Side-chain replacements in a nanobody against a DUF1918 protein

The target, a DUF1918 domain-containing protein from Agromyces: MEVIELRQTRELAAGDTLVNVHGRRFEVTKLVRVGRGIRVHYLTPEGDPGFFTAAPDAMSRVAAPIVVGSHAA

The starting nanobody: QVQLQESGGGLVQPGGSLRLSCIASGRTSIINEYGWFRQVPGKERTFVSGIIWDTGDTYYVNSVKGRFTISRDRAKNTVYLQMNSLKPEDTAVYYCAASSLSDYESYWGQGTQVTVSS

Predicted starting complex, target first:
């Protein structure tokens, strides 16, 4: 089970799943600092490359797992 | 839904200059950023320069800082890359790219060849 969370761009990592307003899912592949911004590279569901640059504190929409049973330890 | 057309590539000597152009058409209102990438045969496309459409903020890879300048003409929906002091290492196919933050969609042109050779 996943939820959509807002996460600062500086907190993204390779393997994260971005979700657009239409529900399409994009896999983050690389982040590179470019001046005062962060360029995020991703793959579309079709495997095509994409990118954007955002401020480190700009919010991104990320699919994140709901933590279930984390108390077992 | 966004089409990009590059032009301005060619053959130049080391130390020479070229100006690349990229005309955008279609649903350009959704685009937040334009950029230039380049690709050498057998390698991945690599970032060269980018410009945030609304603010004009620019970004460059270190190897081109001071030599390349990205700019825009908002009235013509056109992005430029002025390339000065060209080196053989700049030889590549140059691609215009456009990005939409709201949709996480990217659009790519067909590419234009730049060859720097003595």
């Amino acid at each position: 089970m996943e939820v959509i969370e807002l996460r600062q761009t500086r907190e993204l990592a390779a393997g994260d799943t971005l979700v657009n307003v239409h529900g399409r899912r994009f896999e983050v592949t690389k982040l590179v600092r470019v001046g005062r911004g962060i360029r995020v590279h991703y793959l579309t569901p079709e495997g095509d490359p994409g990118f954007f640059t955002a401020a480190p504190d700009a919010m991104s929409r990320v699919a994140a797992p709901i933590v279930v049973g984390s108390h077992a330890a | 839904q966004v089409q990009l057309q590059e032009s301005g590539g060619g053959l130049v000597q080391p130390g020479g200059s070229l100006r690349l152009s990229c005309i955008a058409s279609g649903r350009t209102s959704i685009i937040n950023e334009y950029g230039w990438f380049r690709q050498v045969p057998g390698k991945e496309r690599t970032f060269v320069s980018g410009i945030i459409w609304d603010t004009g903020d620019t970004y460059y890879v270190n190897s081109v800082k001071g030599r390349f300048t990205i700019s825009r003409d908002r009235a013509k929906n056109t992005v430029y890359l002025q390339m000065n002091s060209l080196k053989p290492e700049d030889t590549a196919v140059y691609y215009c790219a456009a990005s939409s933050l709201s949709d996480y969609e990217s659009y790519w042109g067909q590419g234009t060849q730049v060859t720097v050779s003595s």

The site lies on the target's β-strands. The binder's CDR3 runs alongside target Phe51 and Phe52 and reaches Asn20 and Tyr42, while CDR1, CDR2 and the framework meet target Val34, Arg39, Pro49, Phe51 and Thr53. Numbering is sequential along each chain and follows no antibody scheme. All structures and binding outcomes here are computed, and none has been measured.

1. The first variant changes Ile52 to Asn in CDR2, where the isoleucine only grazes target Thr53. Predicted affinity turns out about the same. Asn52 makes no lasting contact, which suggests that little depends on this marginal position. The starting design is retained.

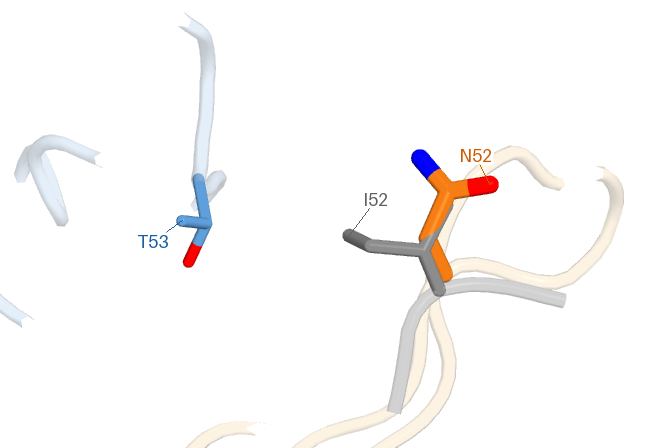
Ile52 to Asn near target Thr53, with the old side chain gray, the new one orange and target residues blue. Here and below, any dashes link polar atoms that lie close in one sampled model; the text counts only contacts that most of the models share.

2. Tyr59 to Met is paired with Ser106 to Met. In CDR2, Tyr59 rests on target Val34 and Thr53; in CDR3, Ser106 hydrogen-bonds to target Tyr42 and the Phe51 backbone. The pair leaves a weaker predicted binder and is dropped. No reliable pose emerges, but methionine lacks the hydroxyl that serine probably uses for those bonds.

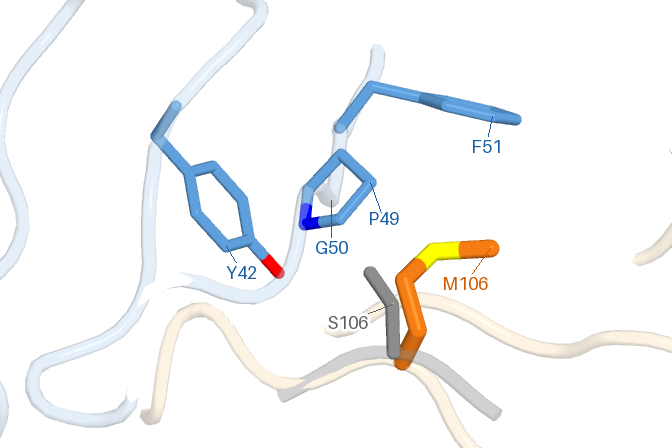
Ser106 to Met, with target Tyr42, Pro49, Gly50 and Phe51.

3. Two CDR3 replacements come together, Ala97 to Phe and Tyr104 to Ala. Ala97 touches target Phe51, while Tyr104 lies against target Leu18, Val19, Asn20, Phe26 and Phe52. The predicted verdict is worse, and neither is kept. The binder's placement becomes uncertain. Removing the tyrosine ring may empty a largely hydrophobic patch, and Phe97 may crowd its neighbors.

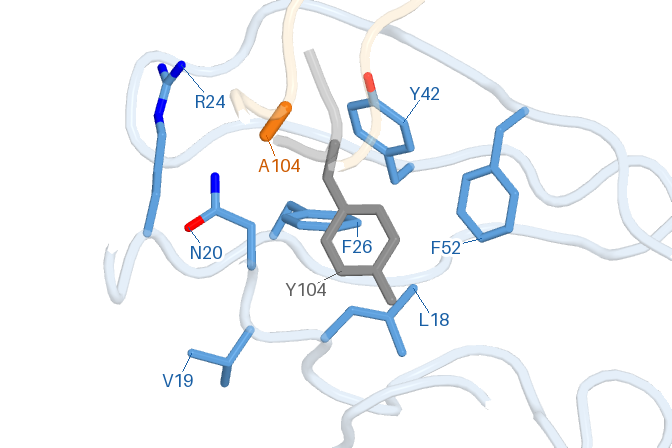
Tyr104 to Ala, with target Leu18, Val19, Asn20, Phe26, Tyr42 and Phe52.

4. Tyr59 to Met is now made alone, removing the ring that meets target Val34 and Thr53. This leaves the modelled interaction about as strong, and the starting design stands. Met59 keeps the nonpolar contact with Val34 but loses Thr53. That tolerance points to Met106 as the liability in variant 2.

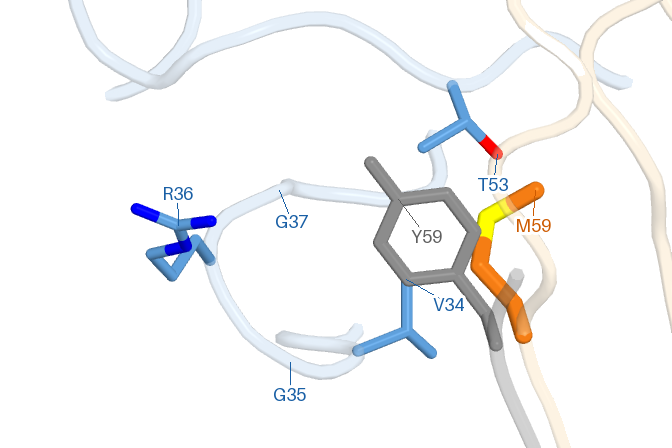
Tyr59 to Met, with target Val34, Arg36 and Thr53.

5. This variant carries Ser102 to Tyr and Ser106 to Lys. Ser102, in CDR3, brushes target Asn20 and Val21, and Ser106 bonds to target Tyr42 and Phe51. It falls far short of the best design so far in predicted binding and is discarded. No dependable complex is modelled. A long, charged lysine plausibly fits the serine's site poorly, though Tyr102 may share the blame.

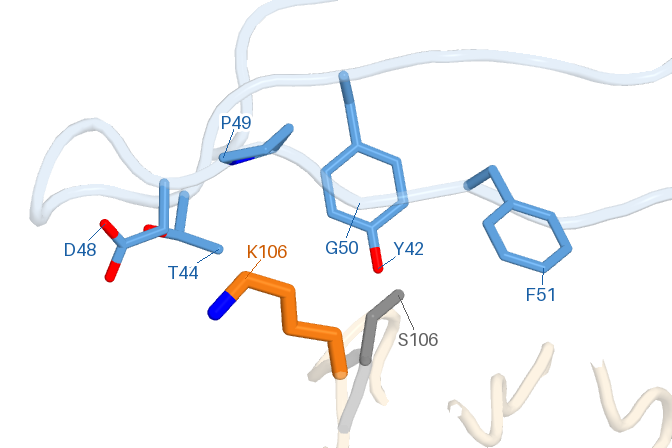
Ser106 to Lys, with target Tyr42, Asp48, Pro49 and Phe51.

6. Ser99 to Met accompanies Asp103 to Leu, both in CDR3. Ser99 sits against target Phe51 and hydrogen-bonds to its backbone; the backbone of Asp103 bonds to target Asn20. Predicted affinity comes out lower, so both are rejected. The pose is unresolved. Leucine could still supply a backbone bond, making the lost Ser99 hydroxyl a possible cause.

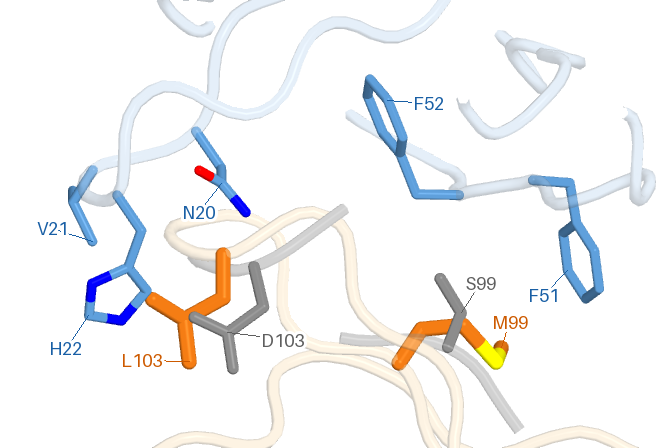
Ser99 to Met and Asp103 to Leu, with target Asn20, Phe51 and Phe52.

7. Glu33 to Leu, in CDR1, is combined with Ser99 to Tyr. Both original residues touch target Phe51, and Glu33 also hydrogen-bonds to the side chain and backbone of target Thr53. The result is a far weaker predicted binder, which is set aside. No convincing pose remains. Leucine cannot make the glutamate's side-chain bonds, and tyrosine may be too bulky for position 99.

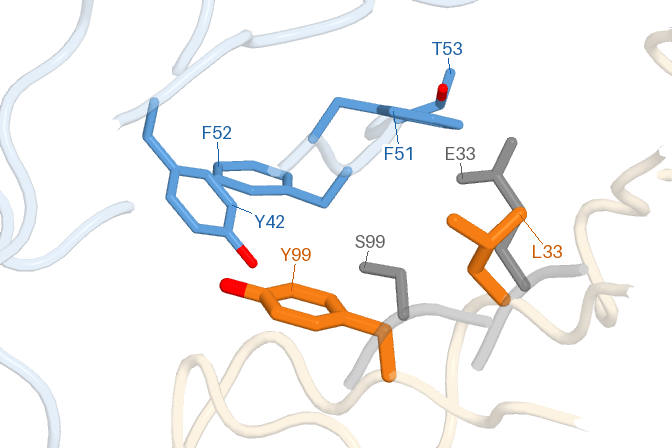
Glu33 to Leu and Ser99 to Tyr, with target Phe51, Phe52 and Thr53.

8. Asp103 to Ser and Ser106 to Phe alter the residues bonded to target Asn20 and to target Tyr42 and Phe51, respectively. The prediction is for worse binding, and the starting design stays. The binder cannot be placed with confidence. Bulk and a missing hydroxyl at 106 would fit variants 2 and 5, although Ser103 is untested alone.

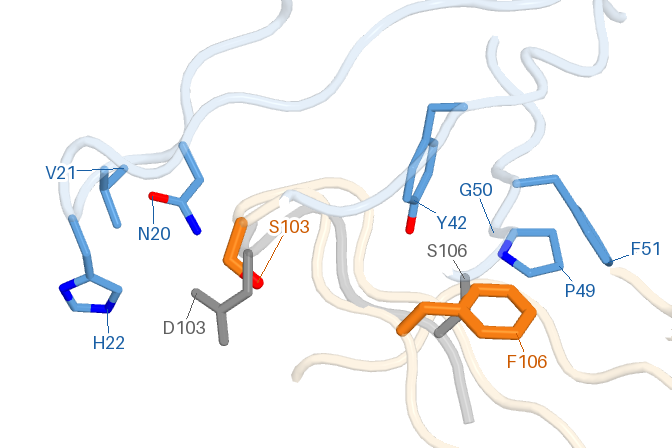
Asp103 to Ser and Ser106 to Phe, with target Asn20, Tyr42 and Phe51.

9. Tyr59 to His joins Ser106 to Thr, changing the ring on target Val34 and Thr53 and the residue bonded to target Tyr42 and Phe51. Together they greatly strengthen the predicted interaction, and both are carried forward. His59 still touches Val34. Thr106 preserves the serine's hydrogen bonds, adds a backbone bond to Tyr42, and nestles against target Gly50 and Phe51. Its extra methyl probably fills space without sacrificing the hydroxyl, but the credit belongs to the pair.

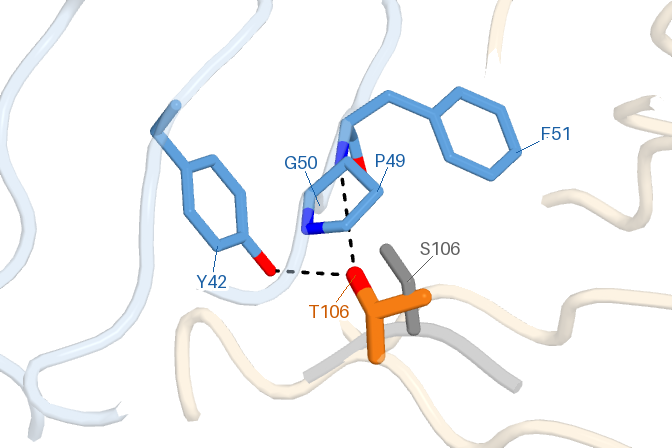
Ser106 to Thr, with target Tyr42, Pro49, Gly50 and Phe51.

10. Asp103 to Asn removes a negative charge from the residue whose backbone bonds to target Asn20. This variant outperforms the best design so far in predicted binding and replaces it. The backbone bond persists, while a salt bridge between binder Glu105 and target Arg24 disappears. The contacts do not explain the gain; a neutral amide may be easier to shield from water.

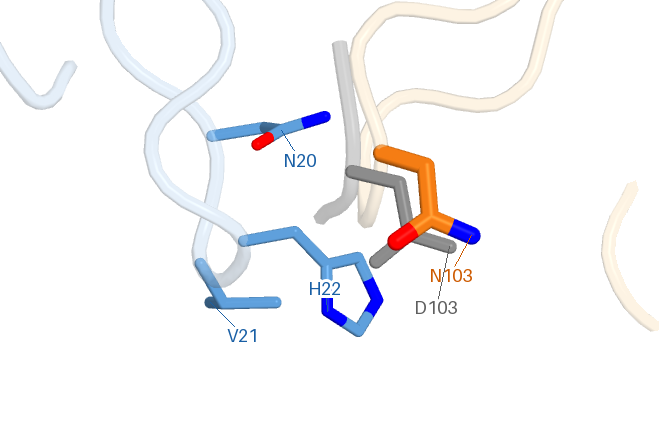
Asp103 to Asn, with target Asn20, Val21 and His22.

11. Ser99 to Thr is made with the reversal Asn103 to Asp, at the positions bonded to target Phe51 and Asn20. Predicted affinity proves far lower, so Ser99 and Asn103 stay. Both bonds survive, Thr99 also reaches target Phe52, and binder Glu105 regains its salt bridge. Added contacts are thus no guarantee. Restoring aspartate probably explains part of the loss, and a branched side chain at 99 may add strain.

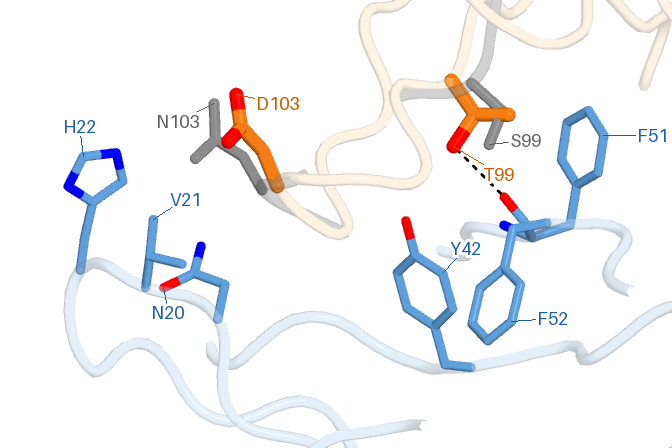
Ser99 to Thr and Asn103 to Asp, with target Asn20, Phe51 and Phe52.

12. Glu33 to Asp and Tyr34 to Lys change CDR1. Glu33 touches target Phe51 and bonds to target Thr53, while Tyr34 only skims Phe51. They make a much weaker predicted binder and are not adopted. Asp33 keeps the same contacts and Lys34 makes no stable ones, which hardly accounts for so large a loss. The shorter acid may bond less comfortably, or the tyrosine may support the binder's own loops.

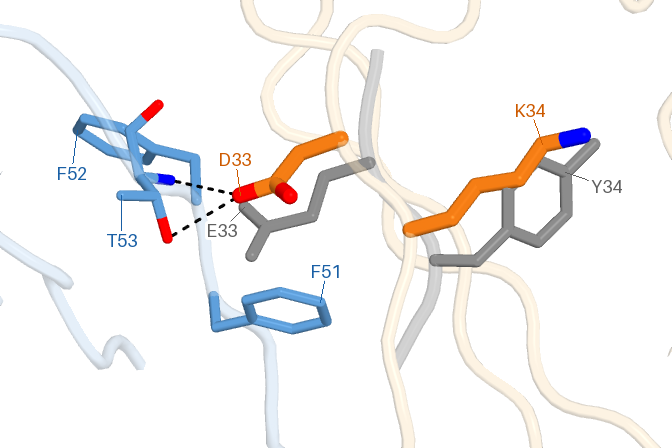
Glu33 to Asp and Tyr34 to Lys, with target Phe51, Phe52 and Thr53.

13. Asp57 to Trp is paired with Leu101 to Ile. Asp57, in CDR2, has no regular partner on the target, and Leu101, in CDR3, rests on target Phe52. The predicted verdict is better, and both are kept. Ile101 maintains that contact, Trp57 covers target Val34, and binder His59 now leans on target Arg39. The added nonpolar surface is a plausible source of the gain, though neither replacement is isolated.

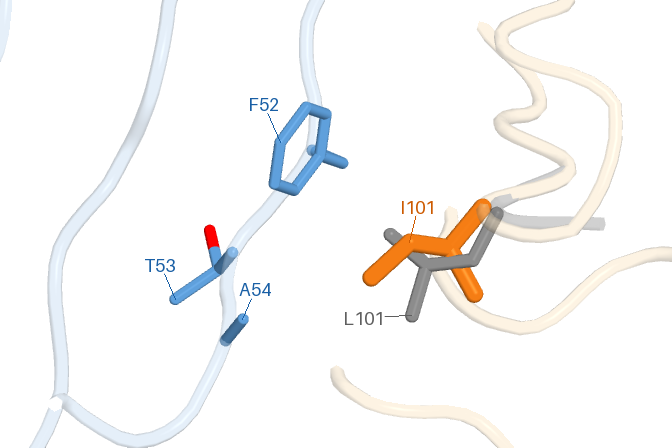
Leu101 to Ile, with target Phe52, Thr53 and Ala54.

14. Gly56 to Ser in CDR2 and Ser102 to Ala in CDR3 replace residues that now make no consistent target contact. The modelled interaction is essentially unaffected, and neither is retained. Ser56 stays clear, Ala102 grazes target Asn20, and binder Tyr104 picks up target Tyr42. These small changes probably lie too near the rim to matter.

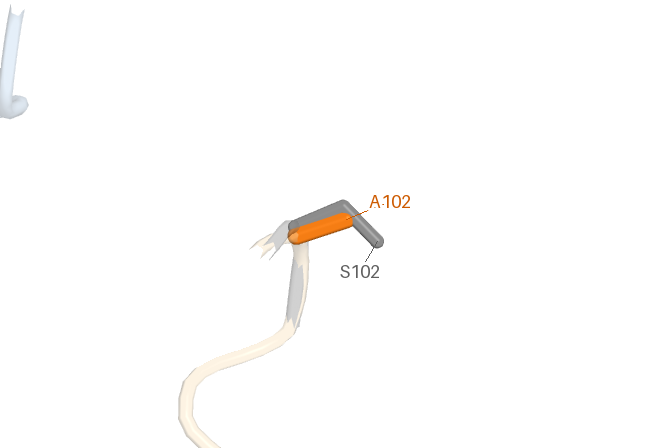
Ser102 to Ala, with no target residue close enough to be drawn.

15. This variant carries Asp54 to Ser at a CDR2 position with no persistent target contact. It roughly matches the best design so far in predicted binding and is not taken forward. Ser54 is equally detached, so the charge here appears unimportant.

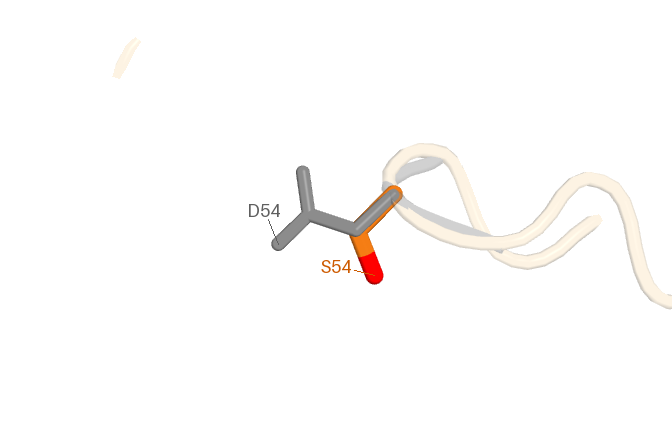
Asp54 to Ser, with no target residue near enough to show.

16. His59 to Tyr and Thr106 to Ser restore starting residues. His59 by now touches target Val34 and Arg39 and hydrogen-bonds to Arg39 and target Thr53; Thr106 lies against target Gly50 and Phe51. Predicted affinity turns out far lower, so the reversal is rejected. Tyr59 lacks the histidine's hydrogen bonds, Ser106 keeps its bonds but loses the packing, and binder Trp57 leaves Val34. These losses apparently outweigh a regained contact between binder Ala97 and Phe51.

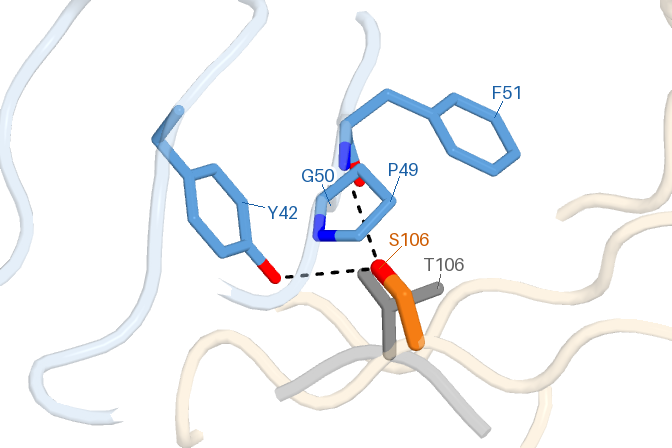
Thr106 to Ser, with target Tyr42, Pro49, Gly50 and Phe51.

17. Gly35 to Asp in CDR1 accompanies Ile52 to Leu. The original residues lightly touch target Phe51 and Thr53, respectively. The pair yields a far weaker predicted binder and is dropped. Leu52 remains marginal. Asp35 presses on Phe51, and both it and binder Glu33 form salt bridges with target Arg39. However, Glu33 loses its packing on Phe51, binder Phe37 leaves target His41, and binder Trp57 leaves target Val34. Inserting a charge where glycine left room probably disturbs the surrounding fit.

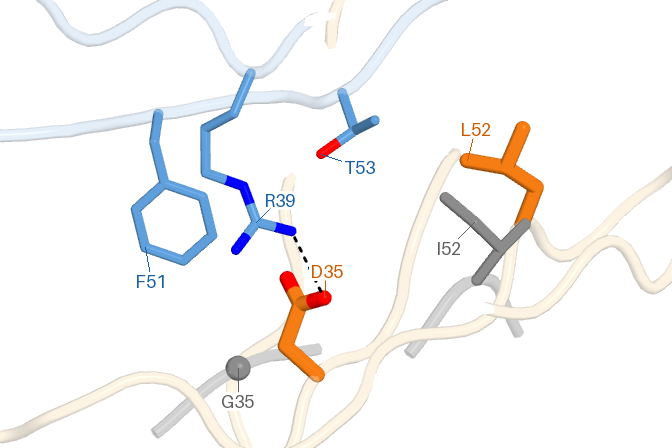
Gly35 to Asp and Ile52 to Leu, with target Arg39, Phe51 and Thr53.

The best design overall is variant 13, which carries Trp57, His59, Ile101, Asn103 and Thr106. Its interface is modelled with confidence, and it is predicted to bind far better than the start.

Its sequence: QVQLQESGGGLVQPGGSLRLSCIASGRTSIINEYGWFRQVPGKERTFVSGIIWDTGWTHYVNSVKGRFTISRDRAKNTVYLQMNSLKPEDTAVYYCAASSISNYETYWGQGTQVTVSS

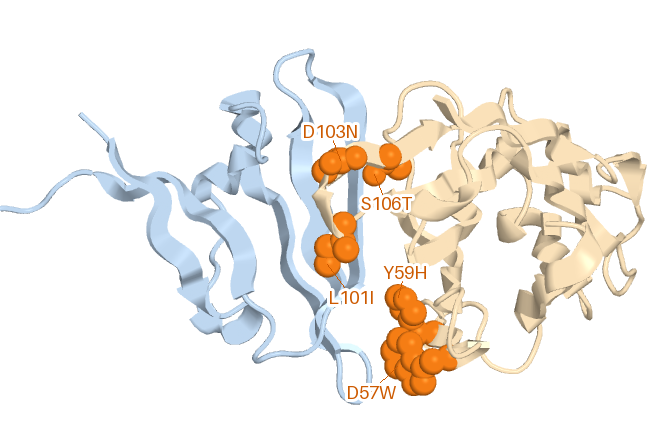
The final complex, with the target pale blue, the binder pale orange and side chains that differ from the start as orange spheres.

The predictions favor a binder that surrounds target Phe51 and hydrogen-bonds to the exposed backbone nearby. In CDR3 this means small hydroxyl residues, Ser99 and Thr106, an aliphatic residue at 101 against target Phe52, and neutral Asn103 beside target Asn20. The ring of Tyr104 covers the patch around target Leu18 and Phe26. Elsewhere, Glu33 bonds to target Thr53, Trp57 and His59 cover target Val34, and the histidine also bonds to target Arg39 and Thr53. Framework Phe37, Phe47 and Trp108 supply aromatic packing.

The predictions disfavor long or bulky residues at 106, larger residues at 99, a shortened or nonpolar residue at 33, an acid at 35 and removal of the Tyr104 ring, although each of these warnings rests on paired replacements. The modest changes tried at 52, 54, 56 and 102 offer no predicted gain, and extra salt bridges to target Arg24 or Arg39 are no sign of a better design.